Interviewer: The antibody Fv covers a mostly helical surface, with a few loop residues, on the RNase III domain of Nitratidesulfovibrio vulgaris ribonuclease 3. The target sequence is: VDELQKTIGHRFGDMELLLTAMTHSSWANEQAVPVEHNERLEFLGDAVLELCVSEELFRRFPSAREGDLTRMRSRLVSKPSLEGVARELRLDMSLRLGKGEESQGGRERGSLLSDALEAMLGAVFLDAG

The starting design is: VH: QVQLVQSGAEVKKPGASVKVSCKAFGYTFTDSLIHWVRQAPGQGLEWVGWILILTGDTNYAQKFQGRVTMTRDTSISTAYMELSRLRSDDTAVYYCAREELPRPAMDIWGQGTMVTVSS VL: DIQMTQSPSSVSASVGDRVTIACRASESIEDYLNWYQQRPGKAPQLLIYAASTLESGVPSRFSGSGSGTDFTLTINSLQPEDFATYYCQQSYGDDYTFGGGTKLEIK

Predicted complex (target, then binder):
Amino acid sequence: VDELQKTIGHRFGDMELLLTAMTHSSWANEQAVPVEHNERLEFLGDAVLELCVSEELFRRFPSAREGDLTRMRSRLVSKPSLEGVARELRLDMSLRLGKGEESQGGRERGSLLSDALEAMLGAVFLDAG
Amino acid sequence: QVQLVQSGAEVKKPGASVKVSCKAFGYTFTDSLIHWVRQAPGQGLEWVGWILILTGDTNYAQKFQGRVTMTRDTSISTAYMELSRLRSDDTAVYYCAREELPRPAMDIWGQGTMVTVSS
Amino acid sequence: DIQMTQSPSSVSASVGDRVTIACRASESIEDYLNWYQQRPGKAPQLLIYAASTLESGVPSRFSGSGSGTDFTLTINSLQPEDFATYYCQQSYGDDYTFGGGTKLEIK
């Protein structure tokens, strides 16, 4: 957890946000009491990512056509691209998975890693304001 | 000077693999895709795939799925294409080409690498 | 996959002639159509992108037009260096595809 905060350059004031972002529904469903999982943070993080990438493309390429910017954005925020970034950040090591999901190889599954990255971005956004 | 410089010609036997390198000069390598395009002797251009340098994400033509791997090393501004289980009909010149983001066109091409597959 | 059909496959012309090369896509590609020139023994070079926009340094005798499925490359007043093979290429789909090429030969 400390290592992840250093890697992303953000220290959380509300550590529950980071823990929730790293919590897959399979783990939450195994708990005796209701525990929040990362799906709502993923929803928020998707919008945050789209906005940030759009802003960067707008600034970096002032003469580019809107259609070209849209196509570039879709490549940058694609599930395969997000999976690549998530693996470079080693989010697999911080992800909380249920026993069934773990045994089926969920820790290496690209879709779970890309979702966790988006959830982490949602968490950073909420925590930093 | 913006340019792409490829590794030298290769002669391989059927069933072997080949790895071609493409080194970029004179621009920000991570602001690009690198495409690979091949041309068999006397034939037209055939798109093999691209790699998005920033993220390492790839997209391969269906014909090459399962046989091609594209990678890059950003520390030396170099892209690679590896083609496995070579057949004689893989004999071609293999070009790398830059797509400078976000313009979807291949504006700078390497000099080409001849790969010959023969018994 | 988007099929790109070029016509003619070859053309003979003289210096000073006007030549038109056609490219047809199997489905609409909007204006995501590029033209490349390849001289014998050389790598291809970008001539035109976005159907009609000339690449920097390309002579004004080259022009491109079209959108959707039908595109043309026009070369006005051919020069000796224009004798080459020309390819169209779509960048609309997930997989890029090239036309079959048009060889422009001296008459």
């Amino acid at each position: 957890v400390d290592e992840l905060q250093k890697t992303i350059g953000h220290r959380f004031g509300d550590m529950e946000l980071l823990l929730t972002a790293m919590t897959h529904s399979s783990w939450a469903n195994e708990q005796a009491v209701p525990v929040e999982h990362n799906e709502r943070l993923e929803f928020l993080g998707d919008a945050v990512l789209e906005l940030c990438v759009s802003e960067e493309l707008f600034r970096r390429f002032p003469s580019a056509r809107e259609g070209d910017l849209t196509r570039m954005r879709s490549r940058l925020v694609s599930k395969p691209s997000l999976e690549g970034v998530a693996r470079e950040l080693r989010l697999d090591m911080s992800l909380r998975l249920g026993k069934g999901e773990e045994s089926q190889g969920g820790r290496e599954r690209g879709s779970l890693l890309s979702d966790a990255l988006e959830a982490m971005l949602g968490a950073v956004f909420l925590d930093a304001g | 000077q913006v340019q792409l410089v490829q590794s030298g010609a290769e002669v391989k036997k059927p069933g072997a693999s080949v790895k071609v390198s493409c080194k970029a000069f004179g621009y920000t390598f991570t602001d690009s895709l690198i495409h690979w395009v091949r041309q068999a002797p006397g034939q037209g251009l055939e798109w093999v795939g691209w790699i998005l340098i920033l993220t390492g994400d790839t997209n391969y033509a269906q014909k090459f799925q399962g046989r091609v791997t594209m990678t890059r090393d950003t520390s030396i501004s170099t892209a690679y294409m590896e083609l496995s289980r070579l057949r004689s009909d893989d004999t071609a010149v293999y070009y790398c080409a830059r797509e400078e983001l976000p313009r979807p066109a291949m504006d700078i091409w390497g000099q080409g690498t001849m790969v010959t597959v023969s018994s | 996959d988007i099929q790109m059909t070029q016509s003619p496959s070859s053309v003979s012309a003289s210096v000073g002639d006007r030549v038109t090369i056609a490219c047809r896509a199997s489905e609409s590609i909007e204006d995501y159509l590029n033209w490349y020139q390849q001289r014998p023994g050389k790598a291809p070079q970008l001539l035109i992108y976005a159907a009609s926009t000339l690449e920097s340094g390309v002579p004004s005798r080259f022009s491109g037009s079209g959108s959707g499925t039908d595109f043309t490359l026009t070369i006005n007043s051919l020069q000796p260096e224009d004798f080459a093979t020309y390819y169209c290429q779509q960048s609309y789909g997930d997989d890029y595809t090239f036309g079959g090429g048009t060889k422009l030969e001296i008459k």

How should I read the results?

Designer: Every structure and binding outcome here is computed, not measured. Numbering is sequential along each chain, and each variant is compared with the baseline, the best design so far.

Interviewer: Is binding preserved with VL Asp31 to Trp?

Designer: No, predicted binding is reduced. The aspartate, in CDR-L1, forms a salt bridge with target Arg65. Losing that charge pair may matter, but the variant cannot be placed reliably, so its contacts are unknown.

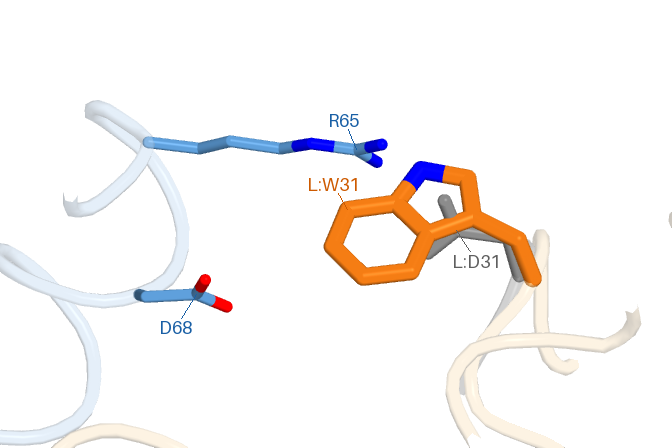
VL Asp31 to Trp, with the old side chain gray, the new one orange, and target Arg65 and Asp68 blue. Each close-up shows one of several predicted models, with close polar atoms joined by dashes; only those that persist from model to model count as bonds in the text.

Interviewer: Does VL Tyr32 to Ser improve affinity?

Designer: No, predicted affinity drops. This CDR-L1 tyrosine hydrogen-bonds to target Asp68 and rests against Arg71. Serine is probably too short to do both, though the model gives no trustworthy arrangement for it.

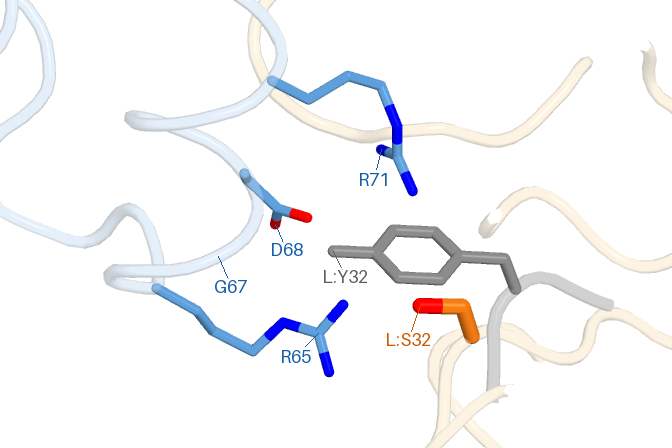
VL Tyr32 to Ser, with target Asp68 and Arg71.

Interviewer: How would you characterise VH Leu101 to Trp?

Designer: Improved binding, as modelled, and it becomes the baseline. In CDR-H3, leucine packs against only target Met72, whereas tryptophan also reaches Phe61, Arg75 and Leu76. The broad ring plausibly buries more of this largely hydrophobic patch. Elsewhere, VL Tyr96 gains a hydrogen bond to target Arg71, while VH Pro102 loses its packing against target Phe61 and Asp68.

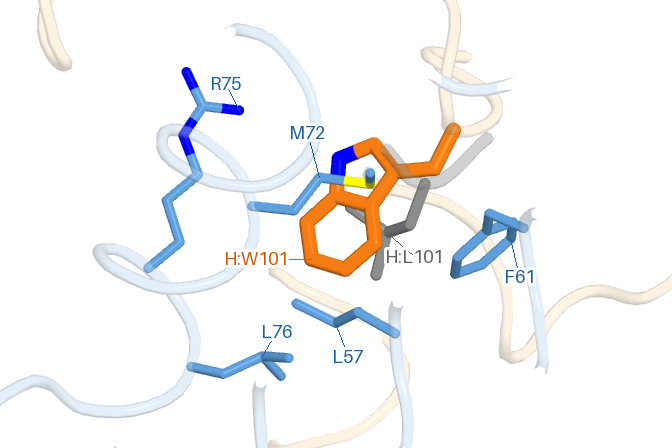
VH Leu101 to Trp, with target Phe61, Met72, Arg75 and Leu76.

Interviewer: Is VH Thr55 to Ser with VL Asp94 to Arg an improvement or a regression?

Designer: Neither; it is predicted to perform on par, so the baseline stays. In this baseline, CDR-H2's Thr55 only grazes target Leu76 and Ser81, and serine grazes Ser81. In CDR-L3, arginine trades a salt bridge with target Arg75 for faint contact with Ser74 and Arg75. That bridge seems dispensable, although neither substitution is assessed alone.

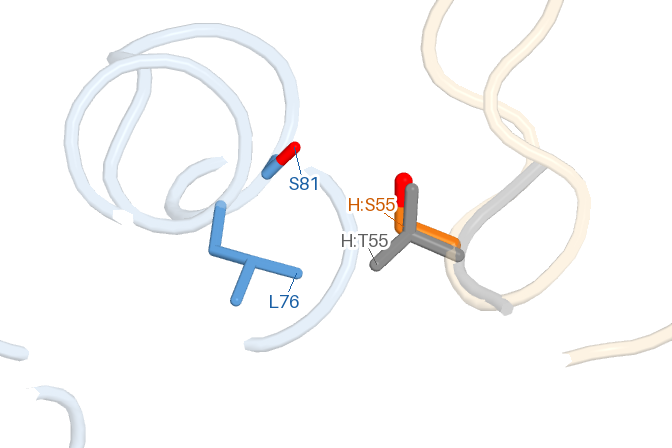
VH Thr55 to Ser, with target Leu76 and Ser81.

Interviewer: Could VH Asp57 to Ala give a tighter hold?

Designer: Yes, a far tighter predicted hold, and it is carried forward. The CDR-H2 aspartate hydrogen-bonds to target Ser78; alanine instead nestles against Pro80 and Ser81. A methyl group may fit there without the cost of stripping water from a charge. VH framework Arg72 also gains a salt bridge with target Glu88, and VH Leu52 and Pro102 pick up packing against target Leu76 and Phe61, respectively.

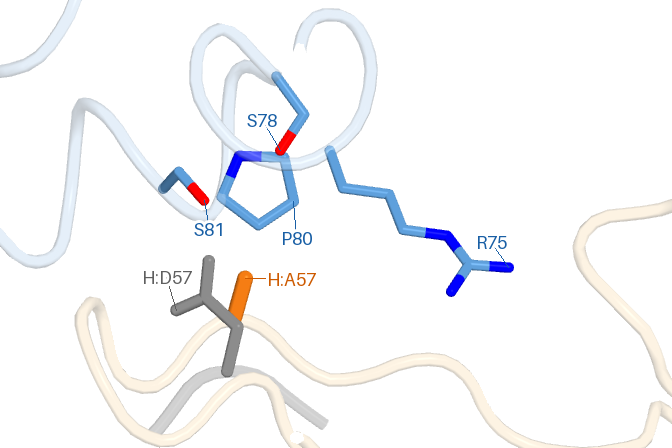
VH Asp57 to Ala, with target Ser78, Pro80 and Ser81.

Interviewer: Does VH Pro102 to Gly with VH Pro104 to Ser make a poorer binder?

Designer: Yes, a poorer one in the predictions. In CDR-H3, Pro102 lies against target Phe61 and Ala64, while glycine merely brushes Ala64 and Asp68. Ser104 hydrogen-bonds to target Asp68 and Arg71, where proline hardly made contact, but VL Tyr32 loses its grip on both. Lost packing and a more flexible loop may outweigh the new contacts.

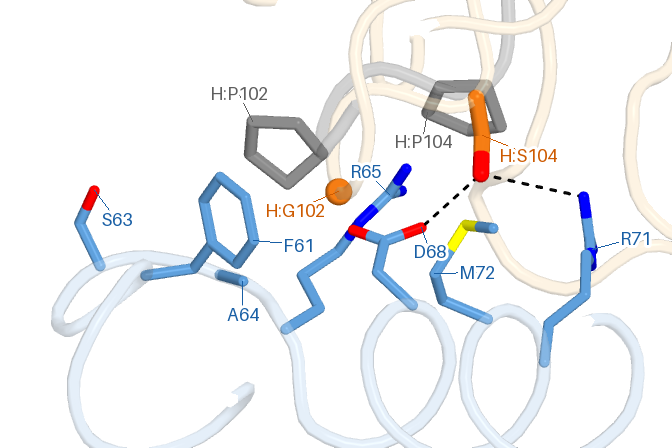
VH Pro102 to Gly and Pro104 to Ser, with target Phe61, Ala64, Asp68 and Arg71.

Interviewer: Is binding preserved with VH Pro102 to Ile and VH Pro104 to Ser?

Designer: Preserved and improved, by prediction, and both join the baseline. Isoleucine keeps target Phe61 and exchanges Ala64 for Asp68, Leu69 and Met72, while Ser104, like proline, just skims Arg71. VH Trp101 gains target Leu57 and Arg60 and releases Arg75. This variant differs from the previous one only at VH 102, suggesting that hydrophobic bulk matters there. The serine's own contribution is unknown.

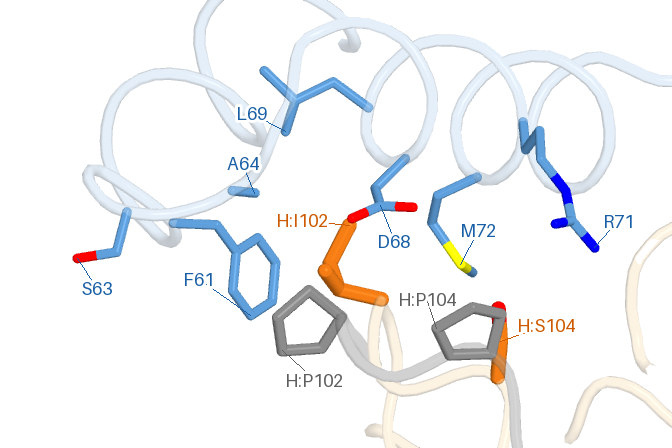
VH Pro102 to Ile and Pro104 to Ser, with target Phe61, Asp68, Leu69, Arg71 and Met72.

Interviewer: Can you tell me whether VL Tyr92 to Thr improves affinity?

Designer: Computed affinity is about steady, so tyrosine stays. Either residue at this CDR-L3 position has only marginal contact with target Arg71. New hydrogen bonds from VH Ser104 and the VL Gly93 backbone accompany lost packing by VL Tyr32, with no clear net benefit.

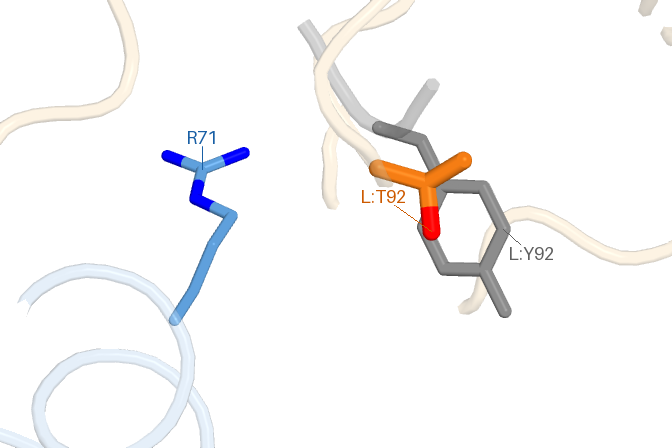
VL Tyr92 to Thr, with target Arg71.

Interviewer: What is the binding outcome of VH Leu54 to Pro?

Designer: Impaired binding is predicted. Both residues only graze target Leu76, so direct contacts don't explain it. Proline may distort CDR-H2. Farther away, VH Trp101 loses target Arg60, and VH Ile102 swaps target Met72 for Ala64.

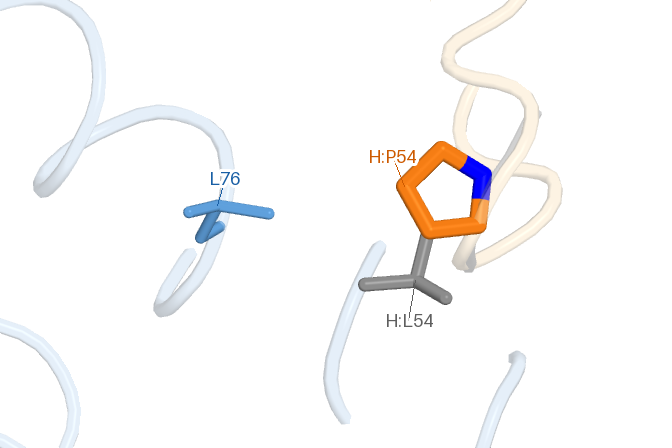
VH Leu54 to Pro, with target Leu76.

Interviewer: Is VH Ala57 to Asp with VH Trp101 to Leu an improvement or a regression?

Designer: A large predicted regression. Leucine retains target Met72 but gives up Leu57, Arg60, Phe61 and Leu76. Aspartate hydrogen-bonds to target Ser78 and Ser81, yet the salt bridges from VH Asp31 to target Arg60 and VH Arg72 to target Glu88 disappear. Each substitution undoes an earlier gain, so both probably contribute.

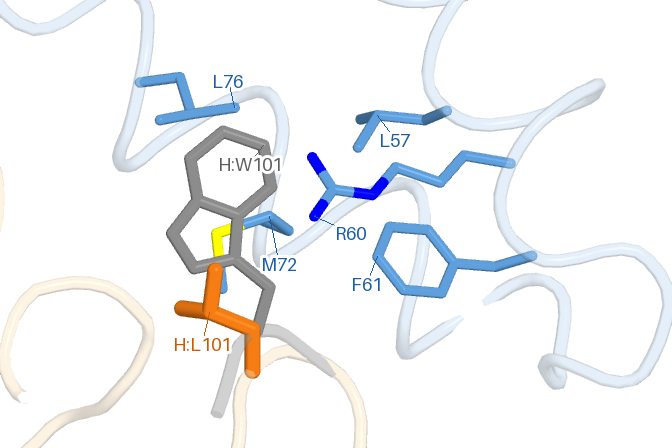
VH Trp101 to Leu, with target Leu57, Arg60, Phe61, Met72 and Leu76.

Interviewer: Could VH Ile102 to Leu tighten the hold?

Designer: No, the modelled hold stays similar, and isoleucine remains. Leucine covers the same target residues, Phe61, Asp68, Leu69 and Met72, and adds Ala64. The site apparently accepts either branching pattern in a hydrophobic side chain of this size.

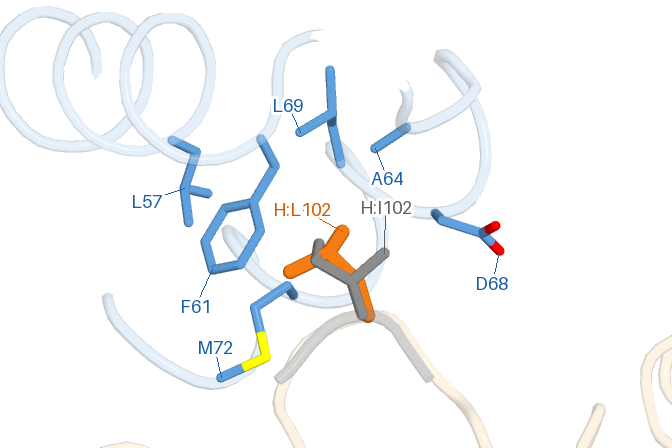
VH Ile102 to Leu, with target Phe61, Ala64, Asp68, Leu69 and Met72.

Interviewer: Is the VH Leu52 to Gly variant a poorer binder?

Designer: Yes, it is predicted to be far poorer. This CDR-H2 leucine sits against target Arg75 and Leu76. Glycine removes that side chain and may loosen the loop, but the resulting complex is too uncertain to describe.

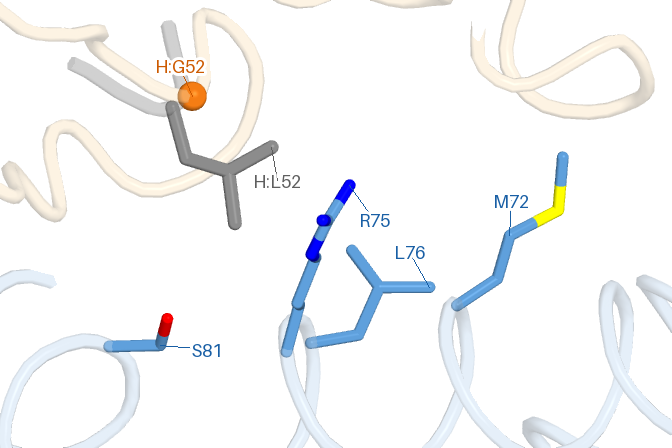
VH Leu52 to Gly, with target Met72, Arg75 and Leu76.

Interviewer: Is binding preserved with VL Tyr32 to Trp?

Designer: No, it is expected to weaken. Tryptophan lies against target Gly67, Asp68 and Arg71 but lacks tyrosine's hydrogen bond to Asp68. Taken with the serine result, this suggests that the site favors a ring carrying a well-placed hydroxyl.

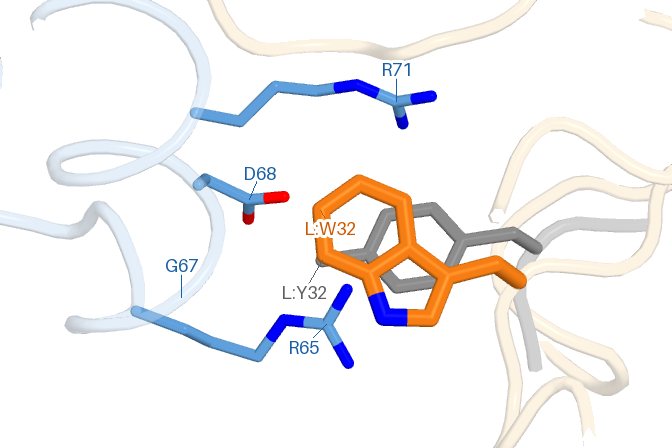
VL Tyr32 to Trp, with target Gly67, Asp68 and Arg71.

Interviewer: Does VH Trp101 to Phe improve affinity?

Designer: No, computed affinity drops. Phenylalanine keeps target Phe61 and Met72 but misses Leu57, Arg60 and Leu76. VL Tyr32 also exchanges its contacts with target Asp68 and Arg71 for Arg65. Like leucine, phenylalanine seems too small to span the patch.

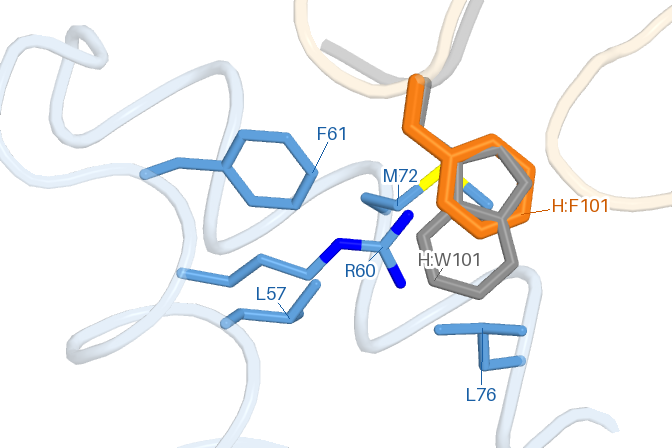
VH Trp101 to Phe, with target Leu57, Arg60, Phe61, Met72 and Leu76.

Interviewer: Which design is best overall?

Designer: The one carrying VH Asp57 to Ala, Leu101 to Trp, Pro102 to Ile and Pro104 to Ser, with VL unchanged. It is predicted to bind far better than the start, with a confidently modelled interface. Its sequence is: VH: QVQLVQSGAEVKKPGASVKVSCKAFGYTFTDSLIHWVRQAPGQGLEWVGWILILTGATNYAQKFQGRVTMTRDTSISTAYMELSRLRSDDTAVYYCAREEWIRSAMDIWGQGTMVTVSS VL: DIQMTQSPSSVSASVGDRVTIACRASESIEDYLNWYQQRPGKAPQLLIYAASTLESGVPSRFSGSGSGTDFTLTINSLQPEDFATYYCQQSYGDDYTFGGGTKLEIK

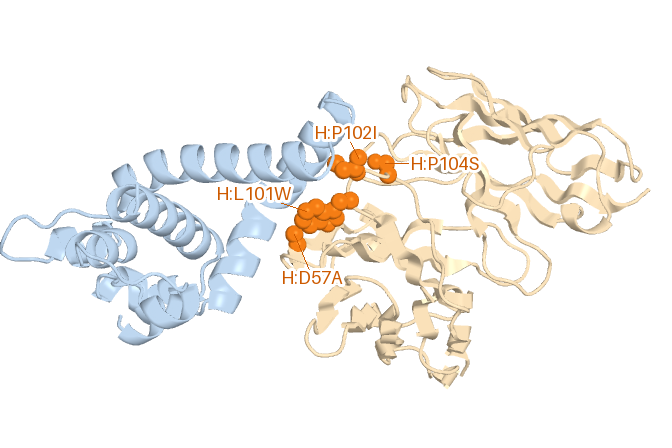
The final complex, with the target pale blue, the binder pale orange and side chains that differ from the start as orange spheres.

Interviewer: What does this target want from a binder?

Designer: The predictions favor hydrophobic coverage around target Phe61, Met72 and Leu76: tryptophan at VH 101, isoleucine or leucine at VH 102, and leucine at VH 52. Beside target Pro80 and Ser81, they prefer small, neutral alanine to aspartate at VH 57.

Around that core, they favor VL Tyr32 against target Asp68 and Arg71, and VL Asp31 opposite target Arg65. VH Asp31, Glu99 and Arg72 form modelled salt bridges with target Arg60, Arg75 and Glu88, respectively, though no substitution probes them directly.

They disfavor smaller residues at VH 101, glycine at VH 52 or 102, proline at VH 54, tryptophan at VL 31, and serine or tryptophan at VL 32. Extra hydrogen bonds do not reliably improve predicted binding when packing is lost.